The target was a DUF5615 domain-containing protein from Bacteroidota.

Target sequence (residues named without a prefix): MIALLFDENIHNGIIRAIRLRNPEIDILRVQDTLLKGKPDEAVLEYALQNRRVLITHDLNSIPPLLTHMHSQGKEHHGVVFVPTSLPIGQVIDDLILFAITGEPEDLKNQALYLPL

Starting antibody Fv (heavy chain H: and light chain L:, each numbered sequentially): VH: QVQLQESGPGLVKPSETLSLTCTVSGGSVSSISYKWGWIRQPPGKGLEWIGSIIGTKLTKYNPSLKSRVTISVDTSKNQFSLKMNSMTAADTAVYYCAREDPLPDPETGGPPHMAFLYWGQGTLVTVSS VL: QSALTQPPSVSGAPGQRVAISCTGSSANIGEDSDFHWYQQLPRTAPKLLIYGNSNRASGVPDRFSGSQSGTSASLVITGLQPEDEADYFCQSYDFRNYSRVFGTGTKVTVL

The predicted pose of the binder on its target:
Amino acid sequence: MIALLFDENIHNGIIRAIRLRNPEIDILRVQDTLLKGKPDEAVLEYALQNRRVLITHDLNSIPPLLTHMHSQGKEHHGVVFVPTSLPIGQVIDDLILFAITGEPEDLKNQALYLPL
Amino acid sequence: QVQLQESGPGLVKPSETLSLTCTVSGGSVSSISYKWGWIRQPPGKGLEWIGSIIGTKLTKYNPSLKSRVTISVDTSKNQFSLKMNSMTAADTAVYYCAREDPLPDPETGGPPHMAFLYWGQGTLVTVSS
Amino acid sequence: QSALTQPPSVSGAPGQRVAISCTGSSANIGEDSDFHWYQQLPRTAPKLLIYGNSNRASGVPDRFSGSQSGTSASLVITGLQPEDEADYFCQSYDFRNYSRVFGTGTKVTVL
């Protein structure tokens, strides 16, 4: 089962729905950590140290950052990119499926783009 | 270079189960960055996505086929497979395996685009009535 | 019915321009969706031609170009050549059925 770290811009309704349907999924929000307001690189470093996959809407700035980190030999624990155009019900279903069926290291240094 | 090759029977009797295998070389079937798909094409007709597997366990299916389709991975053989139950004459088609890749947008540097970059050669499956 | 409709055929003489439309059903195809195009030569597998509306896949000549507007897309071939005679399929995502969807296909004939 994969532990999730939700970026600040992810709609709280998604998080509430996942918690209601699957309370066993380990969910943390960036805004509930010392990372509140911190740059994306600091968020990714925290996610690596805590073995969490970052869930984000930031399809424009995070992919180049991952490429830059890779060129420096820096690691991350994986990122799931959620387009804002996806219906909220599909996002919830895909994230639950991902978290329940995956193993903690499955997405290390990789990216996954929704829809599944 | 990644290569995909379909294998399986070319003839299936009505009501029986189709079983196809895609052998992957030049890459790992367990890589979660890619989506491993099955797509079919009835003779002289268009393309239909059947379903995909991400990693070894994450499966998504075309809703019109979901009740009779299973896609699975065998990591030891670097293969992924299609099972389709209750075959009928309407299921006669060329079956392709394909990999959906995150492709860069060189103009914007923005989000990658997911498209089917690598395809197997296809295998014809005829359902004999 | 397919969510992506293409003309069954188009034709042109060598050196001419042909355009292939891919019309998305607004019930199924989102505004500003990604469209991809595949070329299928006779008795071969489809080959990725254009991805993300307008980006050419590796090795694809610059006479192929793609565009998107609303829920629809277009593939243009300029300087038409005999080897361009093939079937062409668009592909996008159906947000209603949570499914990859291919267009109905267009046969290009070089006269």

All structures and binding outcomes here were computed, and none came from an assay.

## Candidate 1

The H:Ser31Asp and H:Ile32Pro mutations in CDR-H1 were predicted to compromise affinity. Position H:31 only grazed Gln110 either way. H:Ile32 had lain against Asp106, Leu107 and Gln110, whereas proline missed Asp106. That shorter reach may have mattered, although new packing appeared elsewhere and the mutations were not separated.

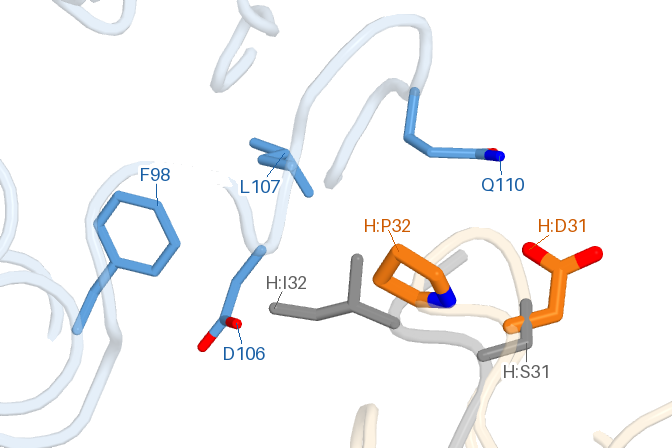
H:Ile32Pro and H:Ser31Asp near Asp106, Leu107 and Gln110, with old side chains gray, new ones orange and target residues blue. In every panel, a dashed line is a polar contact in that particular model; the text goes by what most predictions agree on, which may be fewer bonds.

## Candidate 2

For L:Arg100Ser in CDR-L3, the predicted call was much weaker binding. Arginine had hydrogen-bonded to the backbone of Leu116, the last residue of the target sequence. With serine, no reliable pose emerged, suggesting that the long, positively charged side chain was an anchor.

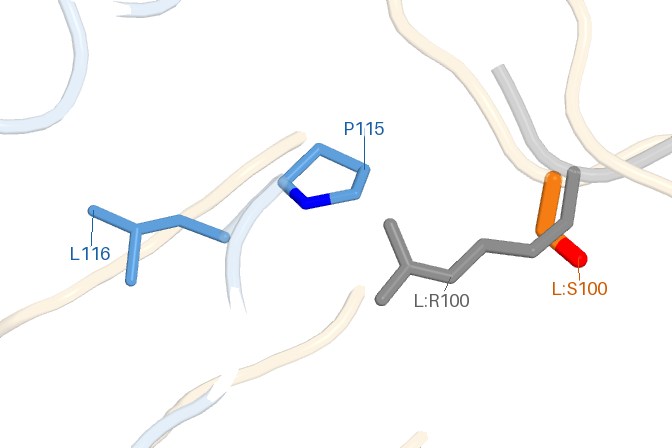
L:Arg100Ser beside Pro115 and Leu116.

## Candidate 3

With H:Ile54Leu and L:Phe95Ile, the target was expected to be held far more weakly. In CDR-H2, position H:54 switched its packing from Leu116 to Leu112, while in CDR-L3, L:95 moved from Leu86 to Pro87. Both kept hydrophobic partners, so the contacts did not explain so large a loss.

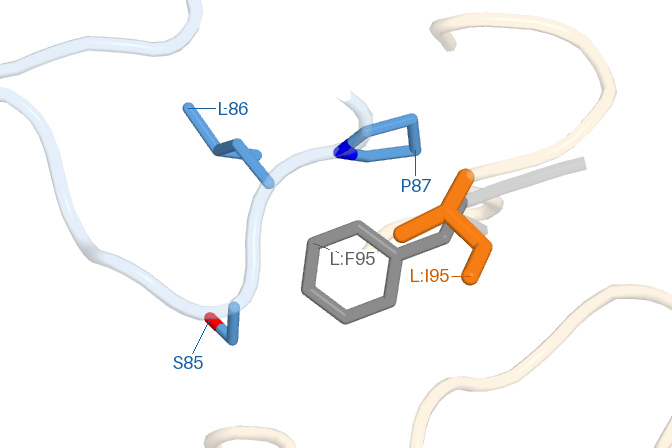
L:Phe95Ile beside Ser85, Leu86 and Pro87.

## Candidate 4

The H:Ser33Gly and L:Arg100Lys mutations lowered predicted affinity. Glycine preserved a hydrogen bond to Gln110 through its backbone, but lysine made no lasting target contact, and H:Lys35 lost its bond to the Tyr113 backbone. Charge alone seemed unable to replace arginine's longer reach and multiple hydrogen-bond donors, though glycine may have shared the blame.

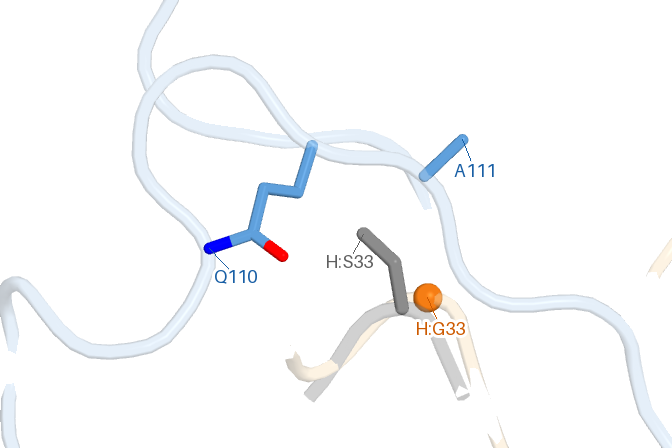
H:Ser33Gly beside Gln110 and Ala111.

## Candidate 5

For H:Gly110Val and L:Tyr93Asp, the prediction was reduced binding. Valine gave CDR-H3 a contact with Pro63, but aspartate gave up the tyrosine's hydrogen bond to Gln90 and its packing on Pro115. Heavy-chain hydrogen bonds to Gln110 and Tyr113 also disappeared. A short acid was probably a poor substitute for a ring lying against proline.

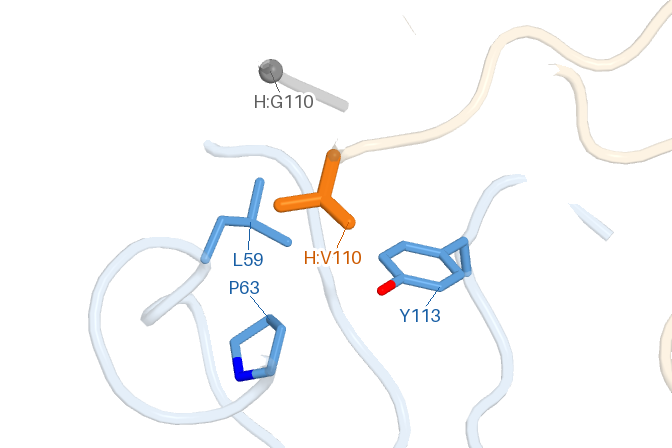
H:Gly110Val near Leu59, Pro63 and Tyr113, with the old binder laid onto the new pose.

## Candidate 6

With H:Pro102Val, the modelled hold on the target was tighter. This CDR-H3 proline had made no steady contact, whereas valine packed against Tyr113, joining H:Pro112 and H:Met114. Extra nonpolar contact with that ring plausibly supplied the gain. This candidate became the incumbent.

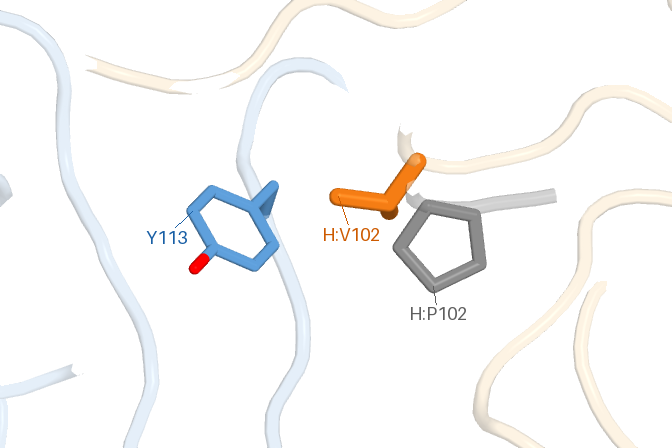
H:Pro102Val beside Tyr113.

## Candidate 7

The H:Pro111Val and H:Pro112Asp mutations were predicted to compromise affinity severely. The prolines had packed on Leu59, Asn60 and Tyr113. Valine instead formed a backbone-to-backbone hydrogen bond with Leu59, and aspartate both touched and hydrogen-bonded to Tyr113. These bonds may not have repaid the cost of loosening CDR-H3 and partly burying a charge.

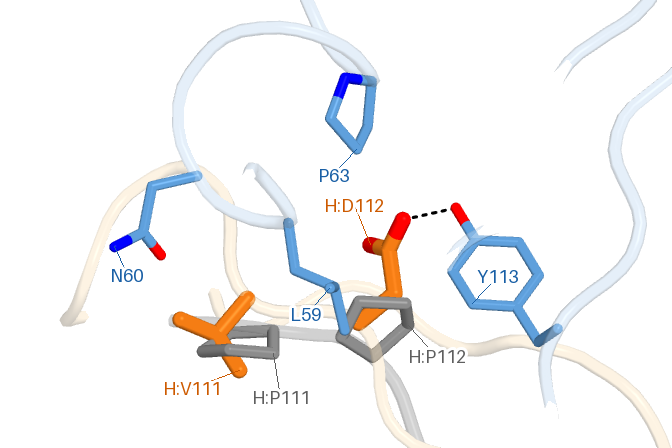
H:Pro111Val and H:Pro112Asp near Leu59, Asn60 and Tyr113.

## Candidate 8

For H:Ile32Phe and H:Pro106Ser, the computed call was enhanced binding. In the incumbent, isoleucine touched Leu107 and Gln110. Phenylalanine packed on Asp106 and Leu107 and bonded to Gln110 through its backbone. Position H:106 had no stable contact before or after, making the ring the likelier contributor, although a change in CDR-H3 flexibility could not be excluded. Both mutations were carried forward.

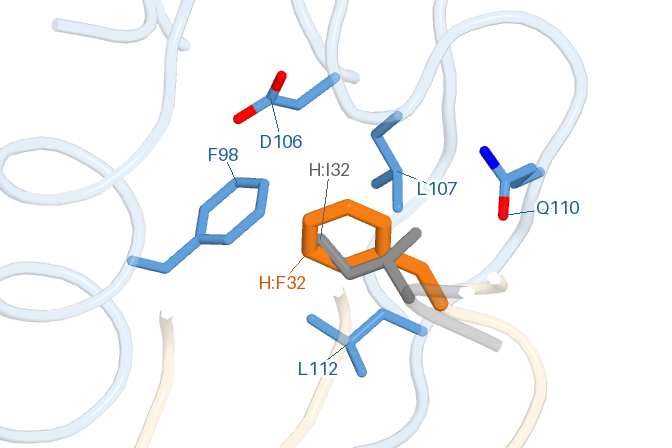
H:Ile32Phe near Asp106, Leu107 and Gln110.

## Candidate 9

With H:Val102Ala and L:Tyr93Trp, the target was expected to be held about equally tightly. Alanine still reached Tyr113, and tryptophan kept the packing on Pro115 while losing Gln90. A smaller nonpolar group and a different aromatic ring thus seemed tolerable, at least together. The incumbent stayed.

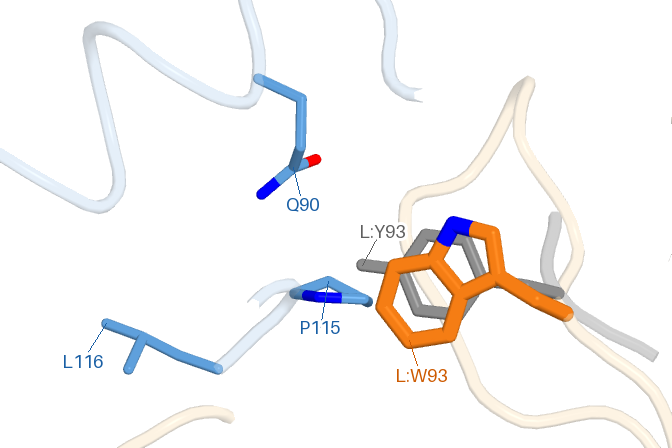
L:Tyr93Trp near Gln90 and Pro115.

## Candidate 10

The H:Ser31Val mutation essentially spared predicted affinity and was not adopted. Both residues merely brushed Gln110, so the added hydrophobic surface apparently had little to cover.

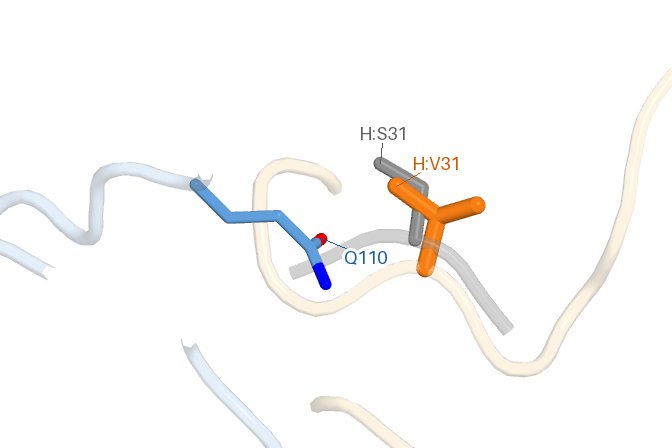
H:Ser31Val beside Gln110.

## Candidate 11

For H:Ile54Val and L:Phe95Leu, the prediction was stronger binding. Valine shifted from Leu116 to Leu112, and leucine kept Pro87 but released Leu86. Elsewhere, H:Phe32 reached Leu112, H:Lys57 bonded to the Thr101 backbone and L:Tyr98 met Gly89, while H:Lys35 lost its bond to Pro115 and H:Leu58 left Thr101.

Candidate 3 had made similar switches with the opposite result, so subtler fit, perhaps the smaller valine letting its neighbours settle, may have been decisive. The pair entered the incumbent together.

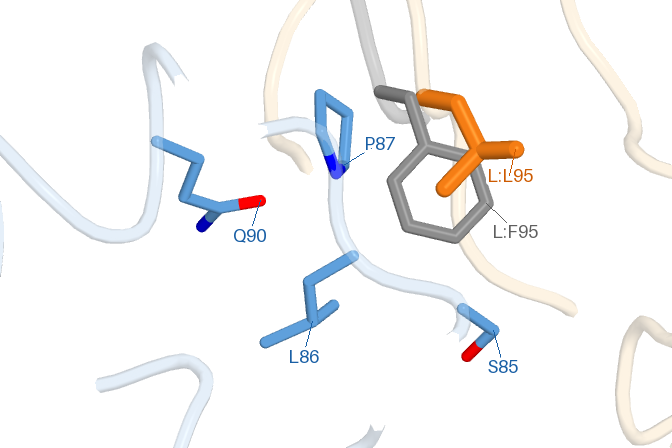
L:Phe95Leu near Leu86, Pro87 and Gln90.

## Candidate 12

With H:Ser33Gly and L:Leu95Tyr, the modelled hold was about the same, and the incumbent stood. Position H:33 only skimmed Gln110 and Ala111 with either residue. Tyrosine added Leu86 to the Pro87 contact without evident benefit. Glycine's apparent harmlessness here pointed to lysine as the likelier problem in candidate 4.

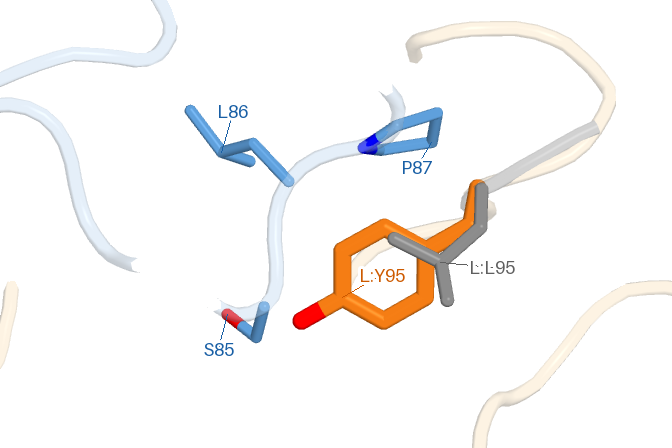
L:Leu95Tyr beside Leu86 and Pro87.

## Candidate 13

The H:Ser31Gly and H:Phe32Arg mutations left predicted affinity roughly unchanged and were not kept. Position H:31 remained peripheral. Arginine retained packing on Asp106 and Leu107 and the backbone bond to Gln110, lost packing on Gln110 and Leu112, and formed a salt bridge with Asp106. Charge pairing may have offset the lost ring contacts.

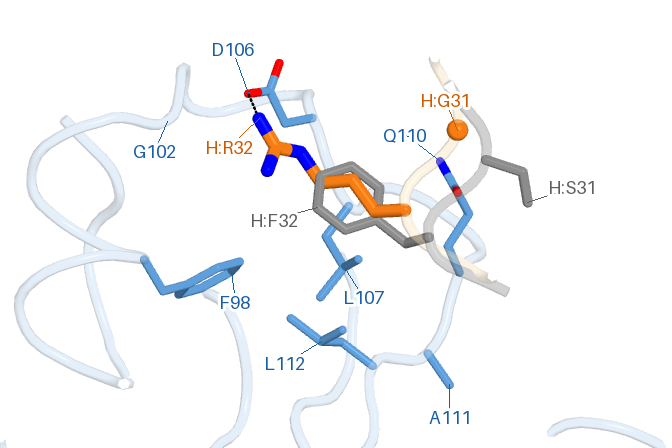
H:Phe32Arg and H:Ser31Gly near Asp106, Leu107, Gln110 and Leu112.

## Candidate 14

For L:Leu95Thr, the computed call was little change in binding, so leucine stayed. Threonine packed on Pro87 as leucine had, suggesting that a modest side chain sufficed there.

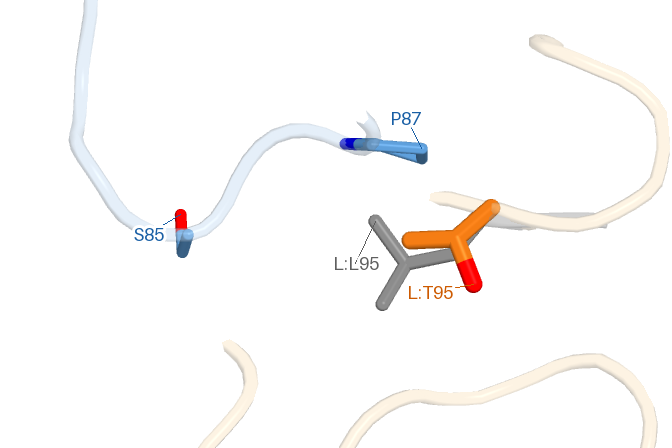
L:Leu95Thr beside Ser85 and Pro87.

## Candidate 15

With H:Phe32Leu and H:Pro112Leu, the target was expected to be held more weakly. H:Leu32 lost the ring's packing on Gln110 and Leu112, with no salt bridge in exchange. H:Leu112 left Tyr113 for Leu59, while H:Pro111 traded Leu59 and Asn60 for Pro63 and Tyr113. Either the reduced coverage or the rearranged loop could have been responsible.

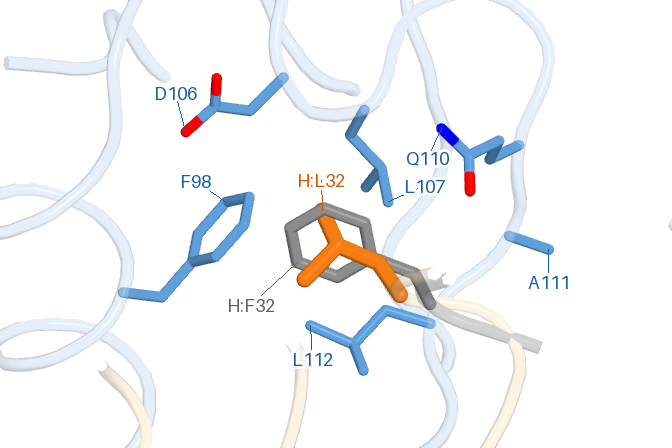
H:Phe32Leu near Asp106, Leu107, Gln110 and Leu112.

## Candidate 16

The H:Met114Val and L:Tyr93Glu mutations sharply lowered predicted affinity. Valine did not maintain methionine's contact with Tyr113, probably being too short. Glutamate lost Gln90 and scarcely met Pro115, echoing aspartate in candidate 5. Two packing sites were stripped at once, so their shares of the loss remained unknown.

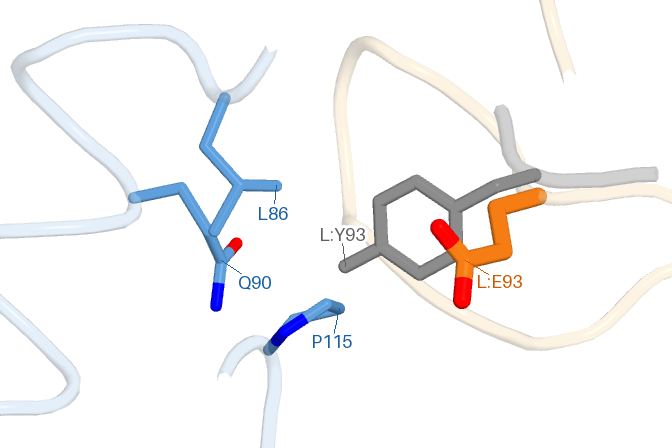
L:Tyr93Glu near Gln90 and Pro115.

## Candidate 17

For H:Leu58Asp and L:Arg100Trp, the prediction was greatly reduced binding. No dependable pose was found, so new contacts could not be read. Leucine had covered Leu97, Phe98 and Leu116, a greasy patch ill suited to aspartate. Replacing the arginine that bonded to Leu116 had already been damaging in candidate 2 and might have been enough by itself.

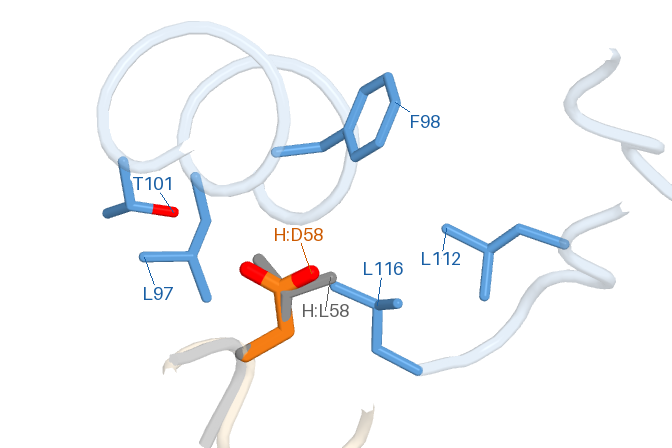
H:Leu58Asp near Leu97, Phe98 and Leu116, with the variant laid onto the earlier design's pose.

## The overall best

Candidate 11 remained the incumbent, carrying H:Ile32Phe, H:Ile54Val, H:Pro102Val, H:Pro106Ser and L:Phe95Leu. It had a confidently modelled interface and was predicted to bind far better than the starting antibody.

Its sequence was: VH: QVQLQESGPGLVKPSETLSLTCTVSGGSVSSFSYKWGWIRQPPGKGLEWIGSIVGTKLTKYNPSLKSRVTISVDTSKNQFSLKMNSMTAADTAVYYCAREDVLPDSETGGPPHMAFLYWGQGTLVTVSS VL: QSALTQPPSVSGAPGQRVAISCTGSSANIGEDSDFHWYQQLPRTAPKLLIYGNSNRASGVPDRFSGSQSGTSASLVITGLQPEDEADYFCQSYDLRNYSRVFGTGTKVTVL

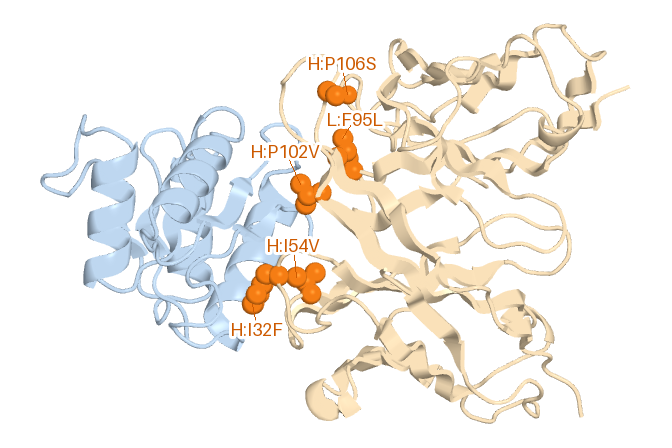
The whole final complex, with the target pale blue, the binder pale orange and side chains that differ from the start as orange spheres.

## What the target wanted

The predictions favored close engagement of the target's last residues, Leu112 to Leu116. That meant arginine at L:100 for the Leu116 backbone, nonpolar side chains at H:102, H:112 and H:114 around Tyr113, an aromatic ring at L:93 against Pro115, and valine at H:54 against Leu112. At H:32, they favored a large residue, either phenylalanine for coverage or arginine to pair with Asp106.

H:Leu58 covered the helical Leu97 and Phe98 patch. H:Lys35, H:Lys57, H:Lys60 and L:Tyr98 supplied polar contacts to Tyr113, Thr101, Asp94 and Gln90, respectively, but were never varied. Positions H:31, H:33 and L:95 appeared comparatively permissive.

The clearest thing to avoid was replacing L:Arg100. With less certainty, because the mutations came in pairs, the predictions also disfavored acids at L:93 or H:58, shortening H:Met114, combining H:Leu54 with L:Ile95, and giving up the prolines at H:111 and H:112, even for new hydrogen bonds.